The binder covers a stretch of β-sheet on its target, a VOC domain-containing protein from the Terrabacteria group, along with neighbouring loops and a little helix. This surface mixes aromatic and aliphatic side chains with charged ones.

Target sequence: MALTISHTFIAVHDHDAALAFYRDALGLEVSKDVSYEGMRWVSLRPQAQPELEIVLEPPAADPNTSAADRAVLTDLLAKGLLRGVIFATDDCDATYERVAASGAEVVQEPMDQHYGVRDCAFRDPSGNLIRFTQAKQA

Starting minibinder, 78 residues: NKAIEILQKIVKDISRKNLREYTFAFFMTAGDYLEKVRKKGEPPSEEEKRVIEEMEELAKKFVKKWRKRQKEVDREHQ

Computed backbone of the complex, before any changes:
Amino acid sequence: MALTISHTFIAVHDHDAALAFYRDALGLEVSKDVSYEGMRWVSLRPQAQPELEIVLEPPAADPNTSAADRAVLTDLLAKGLLRGVIFATDDCDATYERVAASGAEVVQEPMDQHYGVRDCAFRDPSGNLIRFTQAKQA
Amino acid sequence: NKAIEILQKIVKDISRKNLREYTFAFFMTAGDYLEKVRKKGEPPSEEEKRVIEEMEELAKKFVKKWRKRQKEVDREHQ
């Protein structure tokens, strides 16, 4: 027994918009939702991976980040140049229909890849790339 | 209360070298406590209300220090 991932982070600009995507469209379960003095942190757990927390934090959550660097991070996020996460799904087409119905920006409709998966991809409300991958049986 | 002890130490010890780590620790520690209270499915006890109120006061101190350091960094890069 070596290592497991306990937390991973996704930078978000608007936590309510992010919850519409991650909680409502994806069905992740909210674990924490904490607001103090204009700062908000939310975490969610996939139902099939309850030990994992996906933390939705403000961009540049490190006060050592300069104003110039904060602007760069915000710009890169908006351009979709920061990777979010890849979720495994047992039904890519059903996942696609549910997420598309939320109005999320479609990056890739479901398609079969030559390397043995069927996947699709979206932008979350902050611009993060979120991919859903179904392993194909041989 | 263990949550308060942890948050007090975070507020006392926060520095440039630990800012991101301690920001995460602050919000997750407070979040763990609030989650446990919520999951009871009943209103907070009087002790729990006092803890929640004290966490709010500690958060004011924490965020003030957080923002002060952000301003210091901004001045250093002018």
């Amino acid at each position: 027994m070596a290592l497991t991932i306990s937390h991973t982070f996704i930078a978000v600009h608007d936590h309510d918009a992010a919850l519409a995507f991650y909680r409502d469209a994806l069905g992740l379960e909210v674990s924490k939702d904490v607001s103090y003095e204009g700062m908000r942190w939310v975490s969610l757990r996939p139902q099939a991976q309850p030990e994992l927390e996906i933390v939705l934090e403000p961009p540049a959550a490190d006060p050592n980040t300069s104003a110039a660097d904060r602007a760069v991070l915000t710009d890169l996020l908006a351009k979709g140049l920061l990777r979010g996460v890849i979720f495994a799904t047992d039904d890519c087409d059903a996942t696609y229909e549910r997420v598309a119905a939320s109005g999320a920006e479609v990056v890739q409709e479901p398609m079969d890849q030559h390397y043995g998966v069927r996947d699709c991809a979206f932008r979350d409300p902050s611009g993060n790339l979120i991919r859903f991958t179904q392993a194909k049986q041989a | 209360n263990k949550a308060i002890e942890i948050l007090q130490k975070i507020v006392k010890d926060i520095s440039r070298k630990n800012l991101r780590e301690y920001t995460f620790a602050f919000f997750m520690t407070a979040g763990d406590y609030l989650e446990k209270v919520r999951k009871k499915g009943e209103p907070p006890s009087e002790e729990e209300k006092r803890v929640i109120e004290e966490m709010e006061e500690l958060a004011k101190k924490f965020v003030k220090k957080w923002r002060k350091r952000q301003k210091e960094v901004d001045r250093e890069h002018q």

The binder's second helix lies across the sheet, over target Val34, Tyr36, Met39 and Trp41, while its third runs from target Tyr36 towards Pro63 and Arg70. All structures here are predictions, and the binding outcomes are computed from them, not measured. Each mutant carries substitutions in the binder and is compared with the reference, the best design so far.

## Arg67→Trp

Binder Arg67, in the third helix, hydrogen-bonds to the backbone of target Glu37. What happens with tryptophan in its place?

Predicted binding is about the same, and the starting design remains the reference. Trp67 only grazes target Glu37 and Met39, which suggests that the hydrogen bond is dispensable.

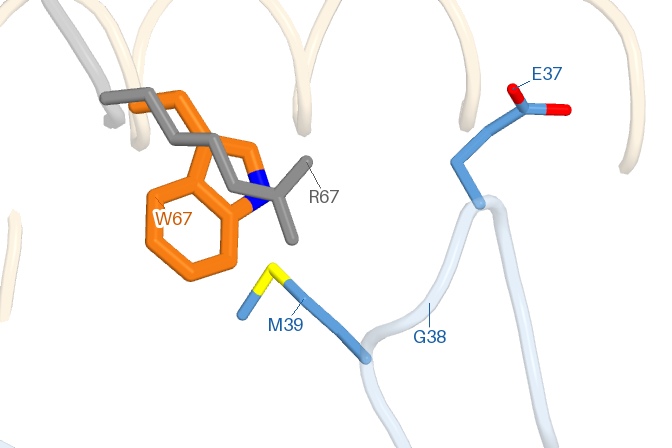
Arg67→Trp, with the old side chain in gray, the new one in orange, and target Glu37, Gly38 and Met39 in blue. These views use one predicted model apiece and draw its polar contacts as dashes; the discussion ignores those that don't recur across predictions.

## Gly31→Tyr + Arg38→Gln

In the second helix, Gly31 lightly touches target Lys32 and Val34, and Arg38 hydrogen-bonds to the backbone of target Ser31. What does replacing both do?

The pair is predicted to impair binding severely and is dropped. Tyr31 presses against target Lys32 and Val34, while Gln38 makes no lasting contact. Crowding by the ring, the lost hydrogen bond or both could be responsible.

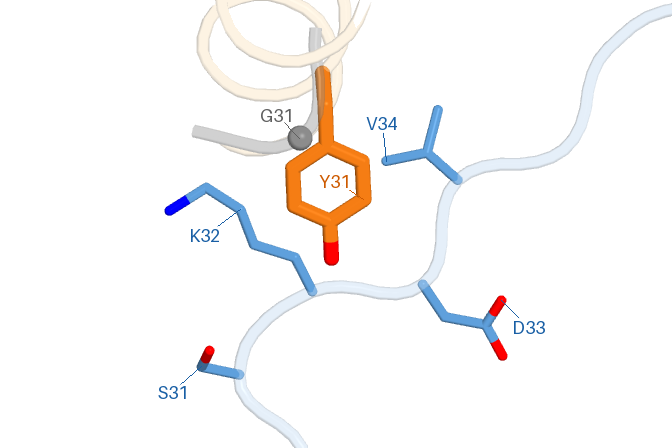
Gly31→Tyr beside target Ser31, Lys32, Asp33 and Val34.

## Met28→Glu + Arg69→Ile

Met28, in the second helix, rests on target Lys32 and Trp41, and Arg69, in the third, skims target Pro63. How does this double mutant fare?

It is predicted to improve binding and becomes the reference. Glu28 hydrogen-bonds to target His7, despite lying near the like-charged target Glu53, and Ile69 has no steady partner in this model. The new hydrogen bond is a plausible cause, but neither substitution is tested alone.

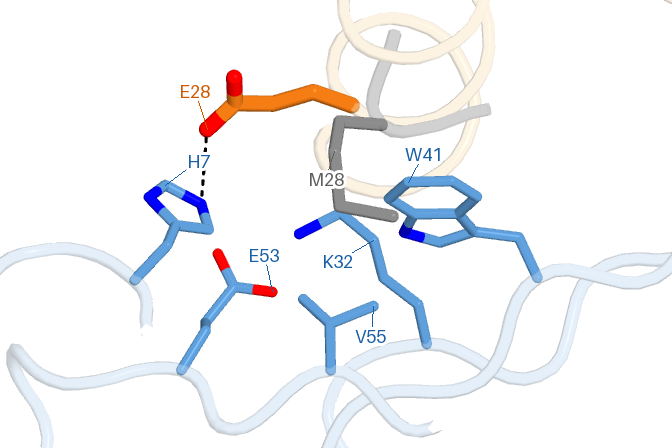
Met28→Glu among target His7, Lys32, Trp41, Glu53 and Val55.

## Glu35→Leu

In the reference, Glu35 of the second helix hydrogen-bonds to target Ser31 and forms a salt bridge with target Arg45. How does leucine compare?

Leucine is predicted to impair binding, so Glu35 stays. The new side chain just brushes those residues, and binder Arg38 loses its hydrogen bond to target Ser31. This polar patch probably needs a partner that can accept hydrogen bonds and pair with a positive charge.

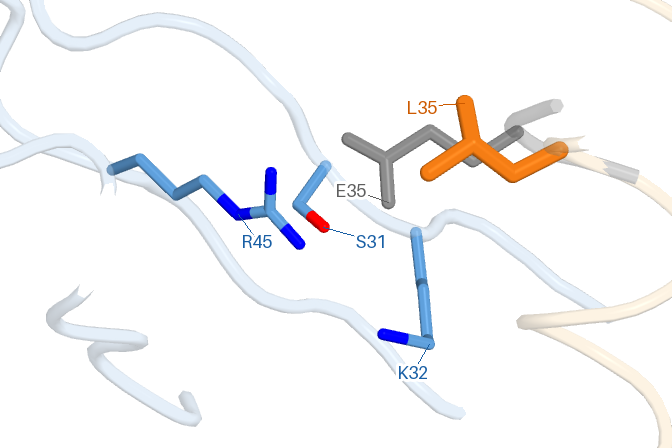
Glu35→Leu with target Ser31, Lys32 and Arg45.

## Met55→Phe

Met55, in the third helix, makes glancing contact with target Tyr36. Does an aromatic ring here make a difference?

Computed binding hardly moves, and the reference stands. Phe55 likewise only skims the tyrosine, apparently too far to the side for useful ring stacking.

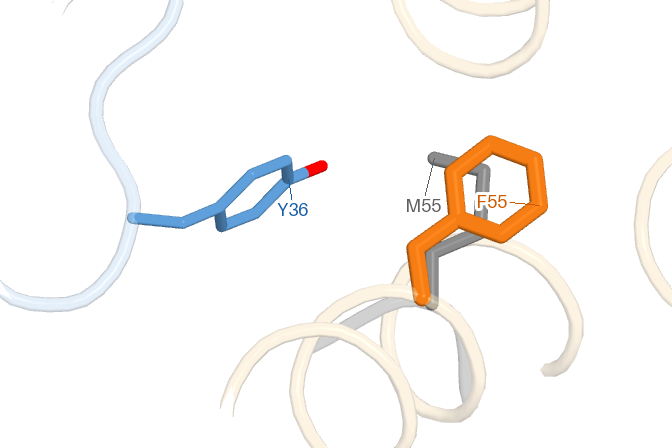
Met55→Phe near target Tyr36.

## Asp74→Pro

Near the end of the third helix, Asp74 only just reaches target Arg70 in the current reference. What is the effect of proline?

The substitution is predicted to be roughly neutral and is not kept. Pro74 has no stable target contact, and binder Arg20 and Gln70 lose their contacts with target Pro63. Proline usually disrupts helices, but may cost little so near the end of the chain.

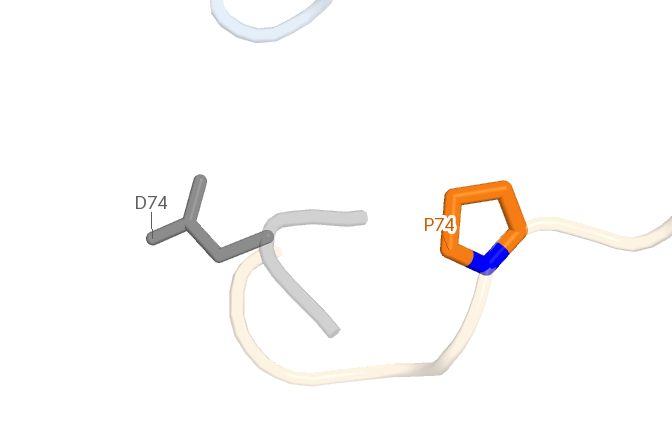
Asp74→Pro, with the old binder overlaid on the new pose and no target residue near enough to draw.

## Arg67→Glu

Binder Arg67 still donates a hydrogen bond to the backbone of target Glu37. What follows from reversing its charge?

The reversal is predicted to impair binding, and arginine is retained. Glu67 finds no steady partner. Since tryptophan gives up the same bond without evident cost, repulsion from target Glu37 is the likelier explanation.

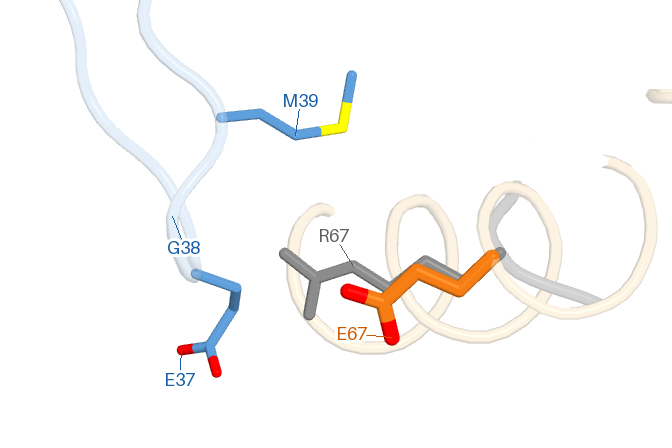
Arg67→Glu next to target Glu37, Gly38 and Met39.

## Leu19→Ala

Leu19, early in the second helix, sits against target Pro63. What comes of trimming it to a methyl group?

The smaller residue is predicted to improve binding, and this mutant becomes the reference. Ala19 still touches the proline. Binder Arg16 gains a backbone hydrogen bond to target Asn64, and binder Thr23 and Ala30 meet target Trp41 and Tyr36 respectively, though binder Arg20 and Phe24 give up some packing. Less bulk may let the helix settle more comfortably.

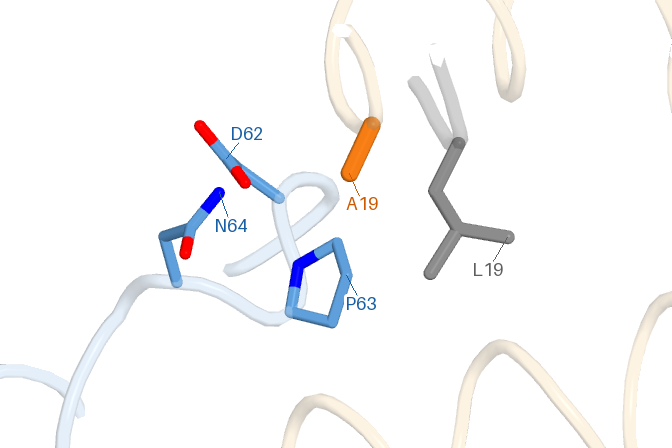
Leu19→Ala beside target Asp62, Pro63 and Asn64.

## Gly31→Glu

Binder Gly31 lies just within reach of target Lys32 and Val34. How does glutamate do here?

Predicted binding is sharply impaired, so glycine stays. Glu31 lies against both residues without forming a salt bridge, and binder Glu35 loses its own bridge to target Lys32. Together with the tyrosine mutant, this suggests there is too little room for a large side chain.

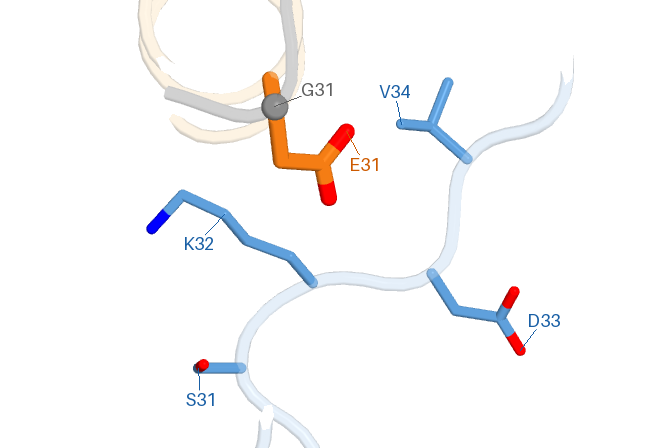
Gly31→Glu with target Ser31, Lys32, Asp33 and Val34.

## Ala59→Asn + Val63→Glu

On the third helix, Ala59 contacts target Tyr36, and Val63 contacts target Glu37 and Met39. What if both become polar?

This is predicted to impair binding greatly, and neither substitution is kept. Asn59 touches target Tyr36, and Glu63 touches both that ring and target Met39, while binder Phe26 and Ala30 lose their hold on the tyrosine. Larger polar groups probably disturb a close hydrophobic fit, though their separate effects are unknown.

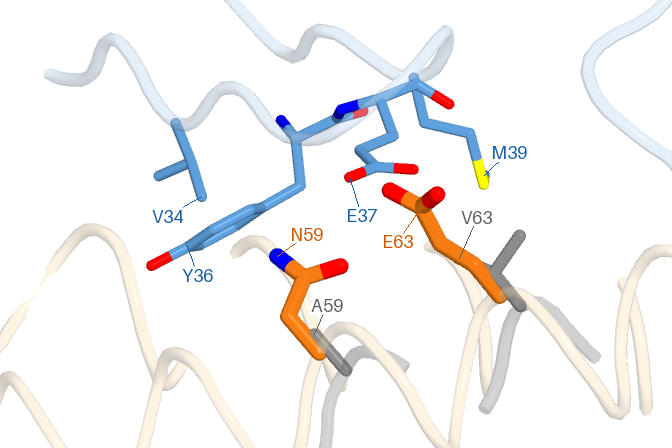
Ala59→Asn + Val63→Glu among target Val34, Tyr36, Glu37 and Met39.

## Leu34→Asp + Lys60→Arg

Leu34, in the second helix, grazes target Val34 and Tyr36, while Lys60, in the third, lies along target Glu37. What does this pair of substitutions do?

Together they are predicted to impair binding, leaving the reference in place. Arg60 keeps the contact with target Glu37, and Asp34 sits on target Val34. A carboxylate against a hydrophobic side chain is the more suspect change, but its effect is not isolated.

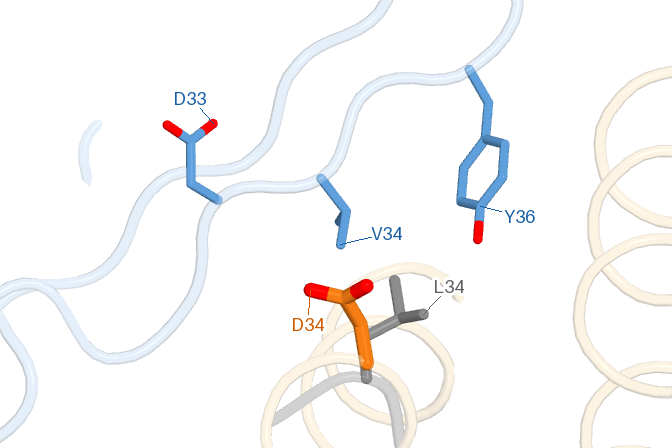
Leu34→Asp near target Asp33, Val34 and Tyr36.

## Leu34→Met

What if binder Leu34, with its light touch on target Val34 and Tyr36, becomes methionine instead?

Binding is predicted to be essentially unchanged, and leucine stays. Met34 makes no persistent target contact, so packing from this position seems to contribute little.

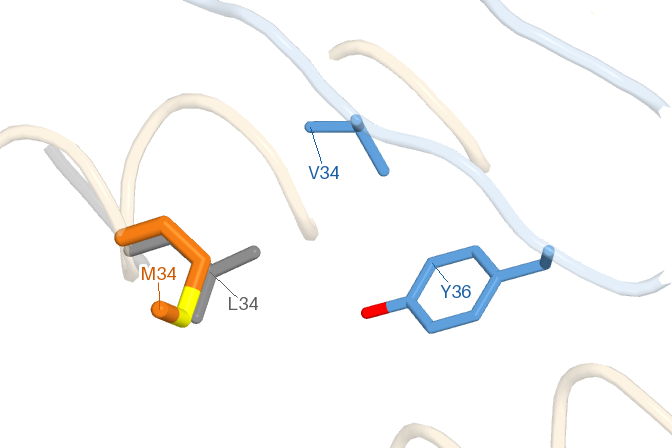
Leu34→Met with target Val34 and Tyr36.

## Asp32→Glu + Leu34→His

Asp32, in the second helix, forms a salt bridge with target Lys32, and binder Leu34 skirts target Val34 and Tyr36. How do a longer acid and a histidine compare?

They leave predicted binding about level and are not carried forward. Glu32 touches target Lys32 without the salt bridge, and His34 brushes target Tyr36. Binder Glu28 now pairs with that lysine, which may compensate.

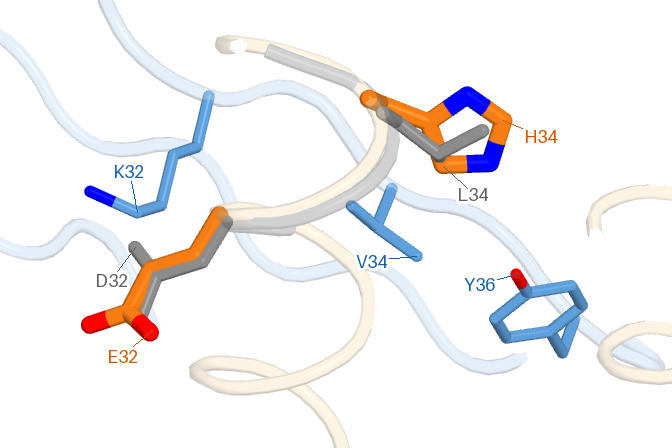
Asp32→Glu + Leu34→His beside target Lys32, Val34 and Tyr36.

## Ala30→Tyr

Ala30, in the second helix, rests against target Tyr36. What happens when it has a ring of its own?

The ring is predicted to impair binding heavily, so alanine is retained. Tyr30 contacts target Val34 instead of Tyr36, which binder Val63 now touches. The space beside the target's tyrosine probably suits a methyl group much better than a bulky ring.

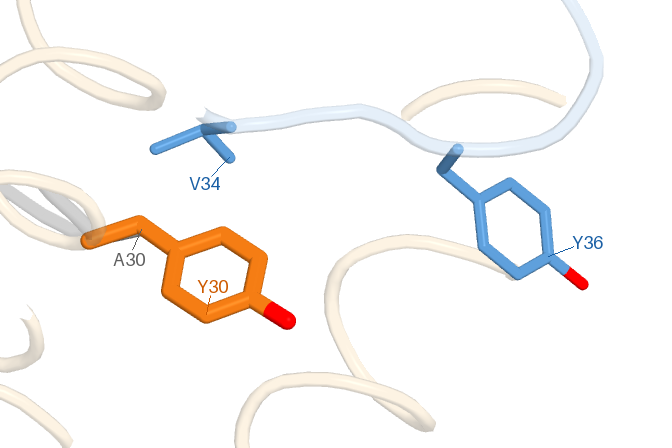
Ala30→Tyr next to target Val34 and Tyr36.

## Phe27→Trp + His77→Gln

Phe27, in the second helix, nestles among target Val34, Met39 and Trp41, and His77, near the binder's end, touches target Ser66. What is the result of changing both?

Modelled binding is impaired, and the reference holds. Gln77 keeps the serine contact. Trp27 retains phenylalanine's partners and adds target Tyr36, but binder Phe26 and Ala30 lose that tyrosine, and binder Thr23 loses target Trp41. The larger ring may displace its neighbours, although an effect of Gln77 cannot be excluded.

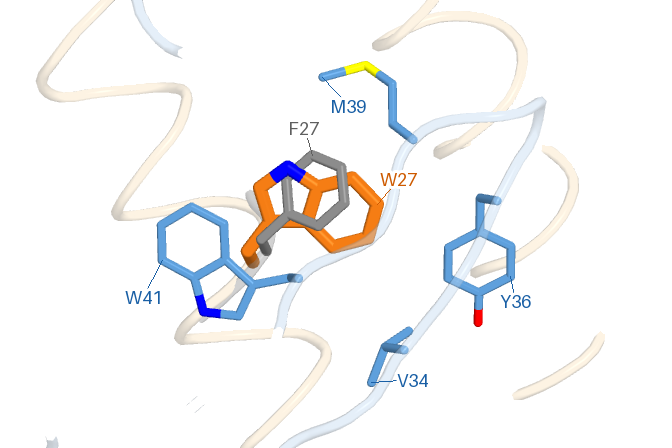
Phe27→Trp among target Val34, Tyr36, Met39 and Trp41.

## Gln70→Arg

Binder Gln70, in the third helix, lies against target Pro63 and Arg70. How does arginine fare in its place?

There is little change in predicted binding, and glutamine stays. The new arginine keeps both contacts and hydrogen-bonds to the backbone of target Ala60 and Asp62. Repulsion from target Arg70 may cancel that gain.

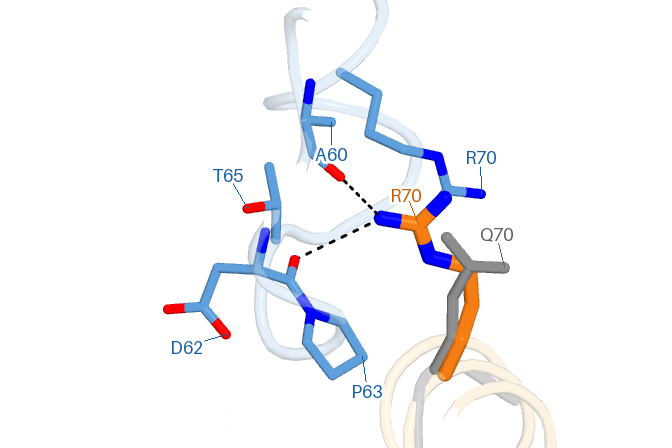
Gln70→Arg with target Ala60, Asp62, Pro63, Thr65 and Arg70.

## What the target wants from a binder

The best design of the series carries Leu19→Ala + Met28→Glu + Arg69→Ile. It is predicted to bind far better than the start, and its interface is modelled with confidence.

Its sequence: NKAIEILQKIVKDISRKNAREYTFAFFETAGDYLEKVRKKGEPPSEEEKRVIEEMEELAKKFVKKWRKIQKEVDREHQ

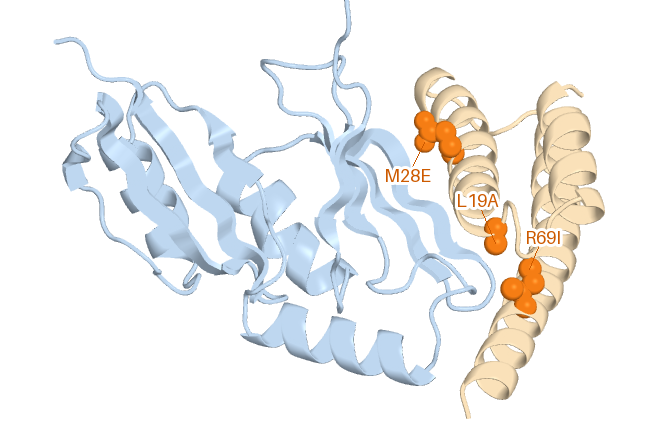
The whole final complex, with the target in pale blue, the binder in pale orange and the side chains that differ from the start as orange spheres.

The predictions favor a close hydrophobic fit over target Val34, Tyr36, Met39 and Trp41, supplied by binder Phe26, Phe27, Ala30, Ala59, Val63 and Trp66. They prefer small residues where the second helix approaches the target: alanine at binder positions 19 and 30, and glycine at 31. Around this core, they favor binder Glu35 facing target Ser31, Lys32 and Arg45, and Glu28 reaching target His7, though Glu28 is only assessed together with Ile69.

Binder positions 55, 70 and 74 tolerate the substitutions tried, and position 34 accepts neutral alternatives. The predictions argue against bulk at binder positions 30 and 31, leucine at 35 and an acid at 67. With less certainty, since the evidence comes from double mutants, they also disfavor tryptophan at 27, an acid at 34 and larger polar residues at 59 and 63.